# A nanobody against a CarD family regulator

The target is a CarD family transcriptional regulator from a Myxococcales bacterium.

Target sequence: MAVYPVQGVTEILGIETIEIAGMSSRFYVLRRLDSDDTIRVPVSNVERVGLRRLVTDEEIAEVMDVLTADKIAIEEPNWNRRYRRYVEKIQSGSLADVSQVLRDLHLTRSDKQLSYGERRVYEMAMELLVQEVSVAQSKTADEVRDSVEQILG

Starting nanobody, numbered sequentially along the chain: QVQLVETGGGLVQTGGSLRLSCKASGRTSFLIGMGWFRQAPGKERDFVAKIEFFIDDTTYADSVKGRFTISRDNASNMVYLLMNNLKPEDTAVYYCAAQYLLYYTANGGVIFAYWGQGTQVTVSS

Computed backbone of the complex, before any changes:
């Protein structure tokens, strides 16, 4: 399983060699978990398109530790600038960074309602975290969401 | 997969108005913005306007500022382009496009990953 930021969690089906105009190139063959679509990504493009492997159990433990942080990592009072920082973190390809965004927003909401934008970012970060962990640990989305919510407090 | 469907195009006289609509369906939970582009015959596709969903940020091409207004209905995943004081040079196929949070460039930018089929707007003299 691999994370492809535009397409979400994908299953690596294999590598194919394809000749185009007399030149051979190697491609990852991916299947999106949320559809039946198959996509082909040149092996040389892996870094450029942000393809990475699923987190391990050890990495998940680290990710879960981030959810227990007691201070906000992104100290930016202006919502537009803070939103841009959250987007950057989510796009980094790091599940720990996704968890940090989730924790920051959880701490923000503890004494007040989240705004519409804040709630939407929270929901997106939660969905990303739950999706990857559930696949990596072979658990249901609900089981993982319940665990994450328990950890957040 | 996100699908975008434009409606509201048509024929209008110079000085008239149209409202284009774009509905997003499918995996829309990670959409963070939408915009409009247009392409006149024989020309490249040009940016018209965009709206960010979760911050107060709209952007317009200079050629349409003051005449066009982009807006969003959060409840229905609809984005609108109200086009007032239309001119013959506004004649084009108008495309809706969507920014997807998980699409990633080398510079960390968010680009328009999904596109509609387009709707024709014709402004007559």
């Amino acid at each position: 399983m691999a994370v492809y930021p535009v397409q979400g969690v994908t299953e690596i089906l294999g590598i194919e060699t394809i000749e185009i105009a007399g030149m051979s190139s190697r491609f990852y063959v991916l299947r999106r978990l949320d559809s039946d679509d198959t996509i082909r990504v040149p092996v040389s493009n892996v870094e450029r398109v942000g393809l990475r492997r699923l987190v391990t159990d050890e990495e998940i433990a680290e990710v879960m530790d981030v959810l227990t942080a007691d201070k906000i990592a992104i100290e930016e009072p202006n919502w537009n600038r803070r939103y841009r920082r959250y987007v950057e973190k989510i796009q980094s390809g790091s599940l720990a960074d996704v968890s940090q965004v989730l924790r920051d927003l959880h701490l923000t909401r503890s004494d007040k309602q989240l705004s519409y934008g804040e709630r939407r970012v929270y929901e997106m970060a939660m969905e990303l975290l739950v999706q990857e962990v559930s696949v990596a640990q072979s658990k249901t989305a609900d089981e993982v969401r319940d665990s994450v919510e328990q950890i957040l407090g | 997969q996100v699908q975008l469907v434009e409606t509201g195009g048509g024929l209008v006289q110079t000085g008239g108005s149209l409202r284009l609509s774009c509905k997003a369906s499918g995996r829309t939970s990670f959409l963070i913005g939408m915009g409009w582009f247009r392409q006149a015959p024989g020309k490249e596709r040009d940016f018209v306007a965009k709206i960010e969903f979760f911050i107060d940020d709209t952007t317009y091409a200079d050629s349409v500022k003051g005449r066009f207004t982009i807006s969003r209905d959060n409840a229905s995943n609809m984005v609108y382009l109200l086009m007032n004081n239309l001119k013959p040079e506004d004649t084009a196929v108008y495309y809706c496009a969507a920014q997807y949070l998980l699409y990633y460039t080398a510079n960390g930018g968010v680009i328009f990953a999904y596109w509609g089929q387009g709707t024709q707007v014709t402004v007559s003299s």

All structures and binding effects here are computed estimates that only experiments could confirm.

## CDR2 and the target's helices

Step 1 is F54R. The binder's Phe54 lies against the target's Tyr83, Tyr116, Arg120 and Met124, with a backbone hydrogen bond to Trp79. In terms of predicted binding, F54R is a large setback from the running best, the starting design. No reliable pose emerges, plausibly because a positive charge suits neither this greasy patch nor the target's Arg120.

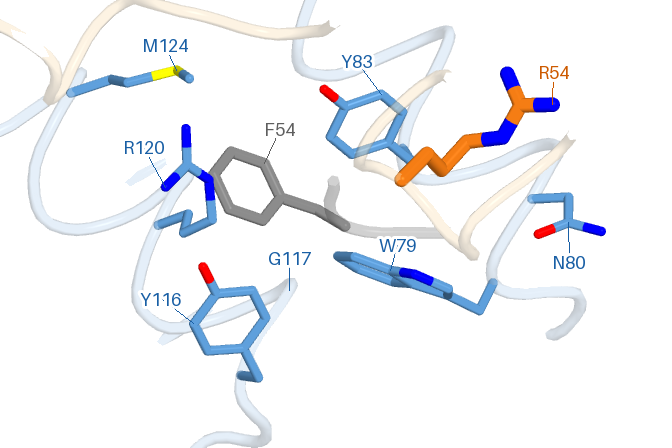
F54R among the target's Trp79, Tyr83, Tyr116, Arg120 and Met124, with the old side chain gray, the new one orange and target residues blue. Each close-up shows one of several predicted models, with close polar atoms joined by dashes; the description keeps to bonds found in a majority of the models.

Step 2 is E52Q+L101M+L102F. The binder's Glu52 forms a salt bridge with the target's Arg84. In CDR3, Leu101 touches the target's Val87, Ile90 and Met124, and Leu102 its Val6 and Leu128. Predicted binding is essentially unchanged, so the running best stands. The bridge disappears, Met101 repeats leucine's contacts, and Phe102 adds the target's Gln7, Ile90 and Gln91. Gains and losses may cancel.

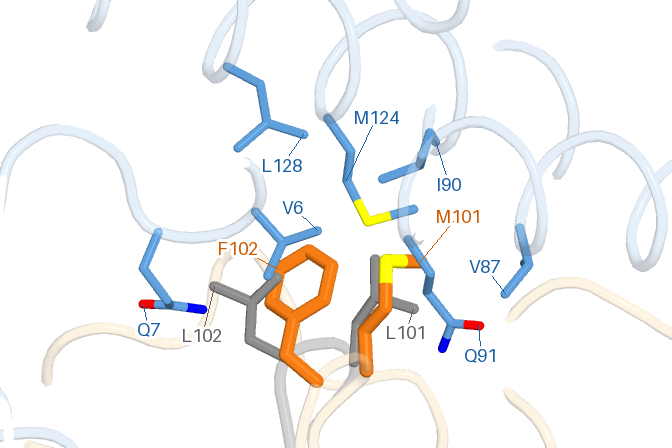
L101M+L102F near the target's Val6, Ile90 and Leu128, with the old binder overlaid on the new pose.

## CDR3 around the target's Gln91

Step 3 is Y104K. The binder's Tyr104 rests on the target's Val49 and Gln91. Against the running best, Y104K is predicted to bind far more strongly, and it is carried forward. Lys104 touches the same residues, so the contacts do not explain the gain.

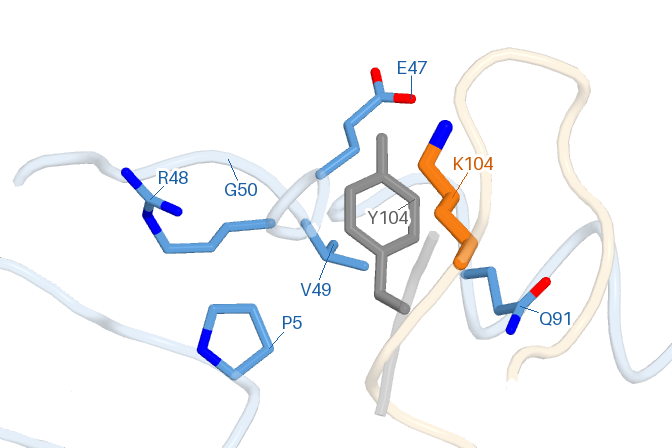
Y104K near the target's Glu47, Val49 and Gln91.

Step 4 is Y100D+L101I+L102R. The binder's Tyr100 grazes the target's Val6, Leu101 sits on its Val87, Ile90 and Met124, and Leu102 now meets its Pro5 and Leu128. In a word, the prediction is better, and all three mutations are kept. The pose shifts: Asp100 has no lasting contact, Ile101 preserves leucine's partners, and Arg102 lies along the target's Val6, Gln7 and Leu128. No single mutation can take the credit.

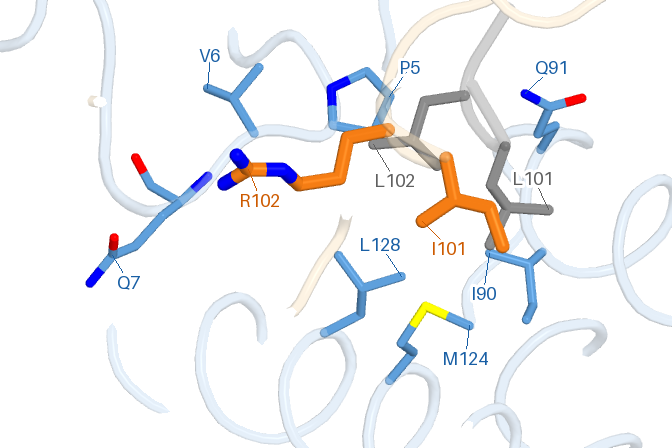
L101I+L102R near the target's Val6, Gln7, Ile90 and Leu128.

## CDR2 together with CDR3

Step 5 is F54H+D56N+Y103T. The binder's Phe54 occupies its helical patch, Asp56 brushes the target's Asn80, and Tyr103 touches the target's Tyr4 and hydrogen-bonds through the backbone to Gln91. For predicted binding, this is a long way backward from the running best. In a shifted pose, His54 loses the target's Tyr116 and Met124, Asn56 has no steady partner, and Thr103 keeps only the backbone bond. Reduced hydrophobic packing probably outweighs new contacts elsewhere.

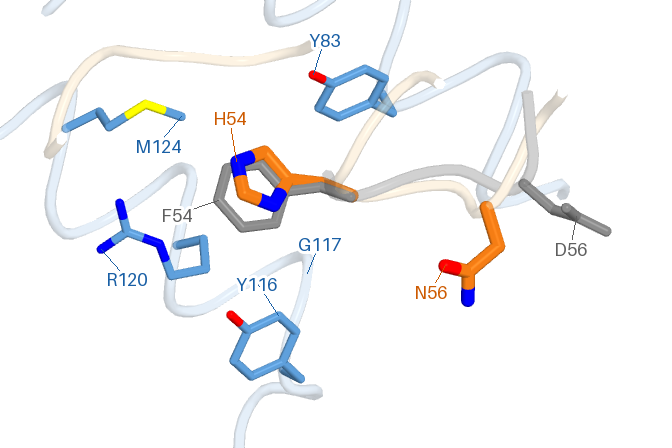
F54H+D56N with the target's Tyr83, Tyr116, Arg120 and Met124.

Step 6 is F54L+Y103K+K104V. The binder's Phe54 and Tyr103 start as before, while Lys104 touches the target's Val49 and Gln91 and hydrogen-bonds to the latter's backbone. Binding afterward is predicted to be reduced, and the set is dropped. As the pose moves, Leu54 misses the target's Met124, Lys103 hardly reaches Gln91, and Val104 loses Val49 and the hydrogen bond. Any of these could matter.

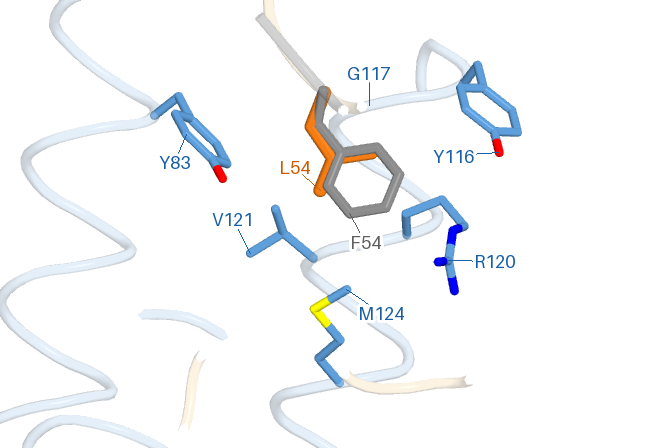
F54L beside the target's Tyr83, Tyr116, Arg120 and Met124.

## The edges of the interface

Step 7 is I32S+T105P+A106Y. The binder's Ile32 leans on the target's Met124, Thr105 skims Asn45, and Ala106 touches Arg48. Compared with the running best, modelled binding is weaker. The pose changes, Ser32 only grazes the target's Tyr83, Pro105 grazes Gln91, and Tyr106 stays on Arg48. Losing hydrophobic cover over Met124 is one possible cause.

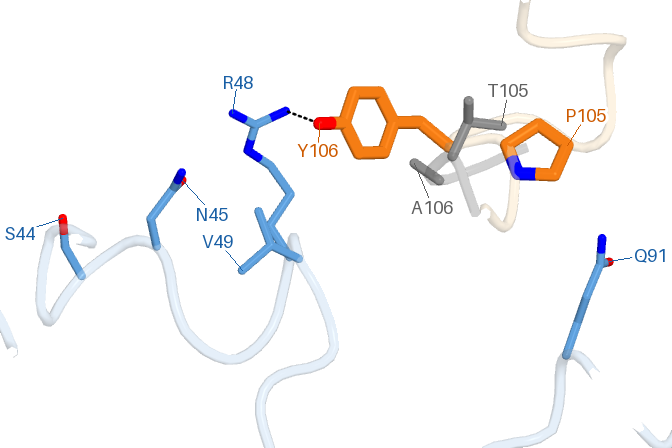
T105P+A106Y near the target's Asn45, Arg48 and Gln91.

Step 8 is I111V. The binder's Ile111 scarcely reaches the target's Asn45. The predicted effect, in a word, is neutral, and the mutation is set aside. Val111 rests on the target's Val46, apparently too peripheral a contact to matter.

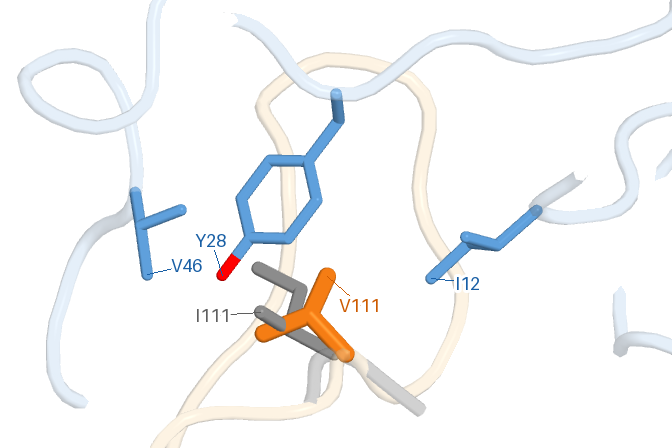
I111V near the target's Ile12, Tyr28 and Val46, with the old binder overlaid on the new pose.

Step 9 is R27L+I55S+T105S. The binder's Arg27 pairs with the target's Glu127, Ile55 covers Trp79, Asn80 and Tyr83, and Thr105 skims Asn45. In terms of predicted binding, this is a move backward. In the altered pose, Leu27 and Ser105 have no steady partners, and Ser55 retains only the target's Tyr83. The lost salt bridge and thinner packing may both contribute.

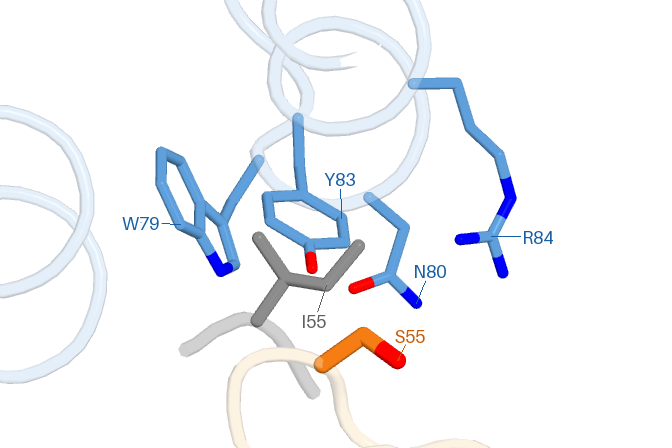
I55S beside the target's Trp79, Asn80 and Tyr83.

## Along CDR3

Step 10 is K104Y, restoring the original residue. The binder's Lys104 touches the target's Val49 and Gln91, bonding to the Gln91 backbone. Predicted binding is reduced, so lysine stays. Tyr104 keeps that bond and trades Val49 for Val6, but the pose shifts and the binder's Tyr103 loses its own bond to Gln91. With step 3, this suggests that lysine seats the loop better.

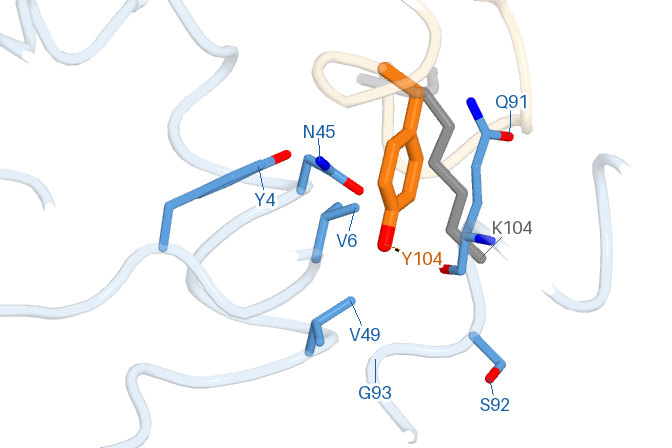
K104Y near the target's Val6, Val49 and Gln91.

Step 11 is F112Y. The binder's Phe112 has no lasting target contact. F112Y and the running best are computed to be equivalent, and the mutation is not kept. Although the pose moves, Tyr112 also stays clear of the target, which probably leaves its hydroxyl little to contribute.

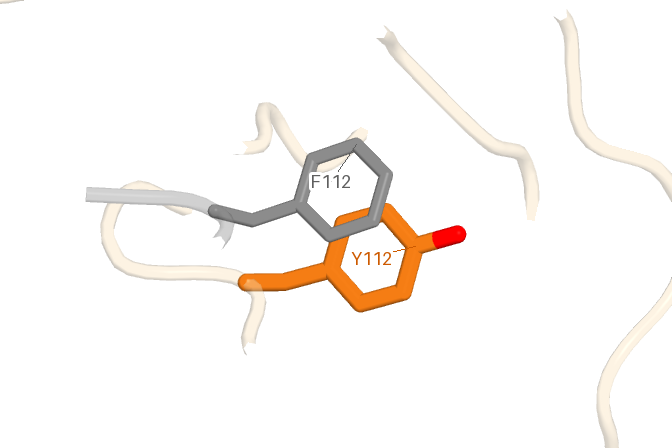
F112Y, with no target residue close enough to draw.

## CDR1 and its partner loops

Step 12 is S29I+I111V+F112Y. The binder's Ser29 hydrogen-bonds to the target's Glu127 and, through the backbone, to Arg120. Ile111 and Phe112 make little or no contact. Summed up in a word, predicted binding is better, and this becomes the running best.

Ile29 keeps the backbone bond and lies against the target's Glu127, while Val111 and Tyr112 remain marginal. The pose shifts, and the binder's Glu52 loses its salt bridge. Because I111V and F112Y are each neutral alone, packing by Ile29 is the likeliest cause, though S29I is never tested alone.

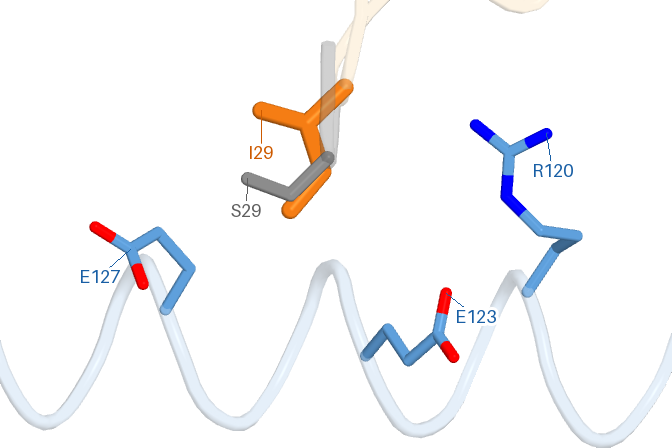
S29I beside the target's Arg120, Glu123 and Glu127.

Step 13 is F30Q+F54S+Y114D. The binder's Phe30 covers the target's Met124, Glu127 and Leu128, Phe54 fills its usual patch, and Tyr114 has no steady partner. Predicted binding falls far below the running best. In the shifted pose, Gln30 and Ser54 both lose the target's Met124, Ser54 also gives up Tyr116 and Arg120, and Asp114 brushes Arg32. Polar side chains probably cannot replace the rings on this hydrophobic surface.

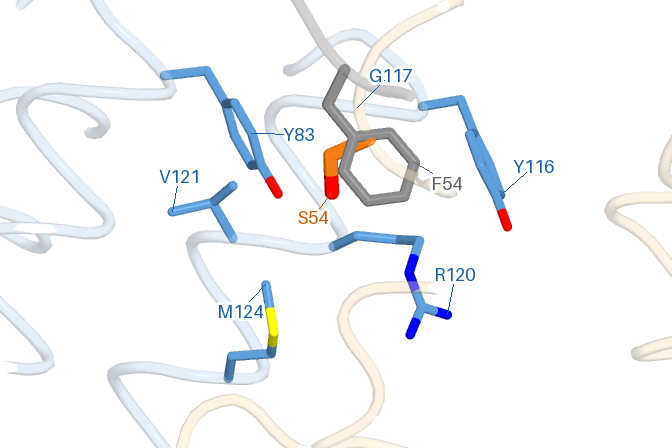
F54S among the target's Tyr83, Tyr116, Gly117, Arg120 and Met124.

Step 14 is Y114F. The binder's Tyr114 makes no consistent target contact. Binding is predicted to be unchanged, so tyrosine stays. Phe114 likewise finds no partner, and contacts gained elsewhere with the target's Met1 and Val3 seem to add little.

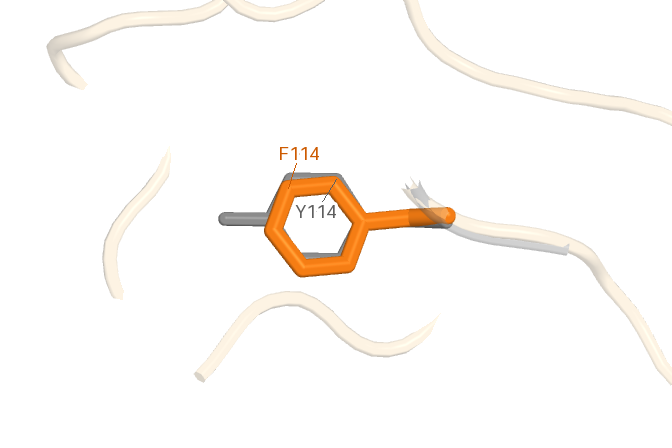
Y114F, with the old binder overlaid on the new pose and no target residue close enough to draw.

Step 15 is I29F. The binder's Ile29 rests on the target's Glu127, with a backbone bond to Arg120. Against the running best, modelled binding is equivalent, and isoleucine remains. Phe29 also reaches the target's Glu123 and Met124, but the pose moves and the binder's Arg27 loses its salt bridge, perhaps offsetting the extra packing.

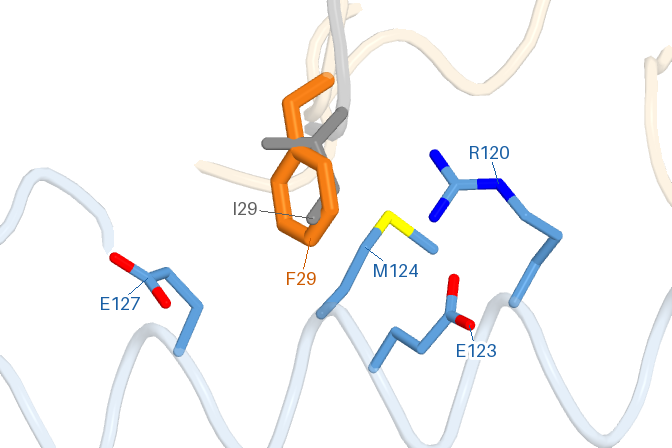
I29F beside the target's Arg120, Glu123, Met124 and Glu127.

Step 16 is I32S+F54I+A106V. The binder's Ile32 and Phe54 both touch the target's Met124, and Ala106 grazes Glu47. In a word, the prediction is worse. The pose shifts, Ser32 leaves the target's Met124, and Val106 has no steady contact. Ile54 still reaches Met124 but loses Tyr116 and the backbone bond to Trp79. A branched side chain may fit less well than a flat ring, although I32S could also be responsible.

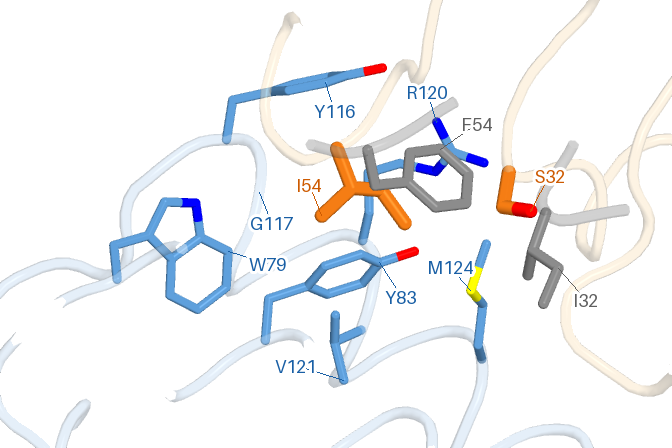
I32S+F54I near the target's Trp79, Tyr83, Tyr116 and Met124.

## What this target wants

The overall best comes from step 12 and carries S29I+Y100D+L101I+L102R+Y104K+I111V+F112Y. It is predicted to bind far better than the start, with a confidently modelled interface.

Final sequence: QVQLVETGGGLVQTGGSLRLSCKASGRTIFLIGMGWFRQAPGKERDFVAKIEFFIDDTTYADSVKGRFTISRDNASNMVYLLMNNLKPEDTAVYYCAAQDIRYKTANGGVVYAYWGQGTQVTVSS

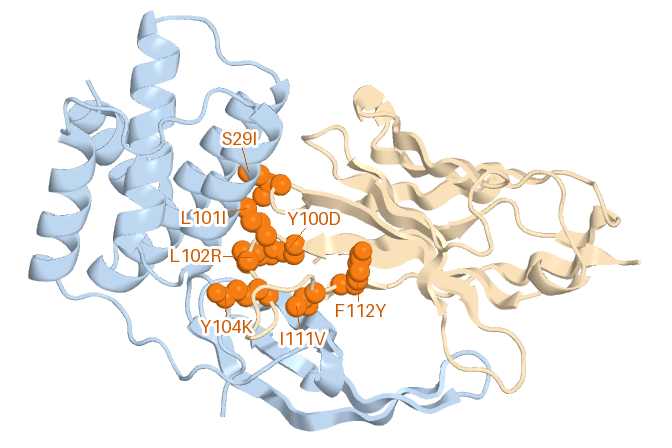
The final complex, with the target pale blue, the binder pale orange and side chains that differ from the start as orange spheres.

The predictions favor hydrophobic cover around the target's Met124, supplied by the binder's Phe30, Ile32, Phe54 and Ile101, with Ile55 over the target's Trp79 and Tyr83. Every design that replaces Phe54 fares worse, though only arginine is tested alone. At binder position 29, isoleucine and phenylalanine serve about equally.

In CDR3, the predictions favor lysine over tyrosine at 104, with binder residues 101, 103 and 104 hydrogen-bonding to the target's Gln91. Salt bridges from the binder's Arg27 and Asp57 to the target's Glu127 and Arg84 persist, while the one from Glu52 appears dispensable.

Conservative changes at binder positions 111, 112 and 114 matter little alone. The predictions argue against a positive charge at 54 and, less directly, against small or polar residues at 30, 32, 54 and 55.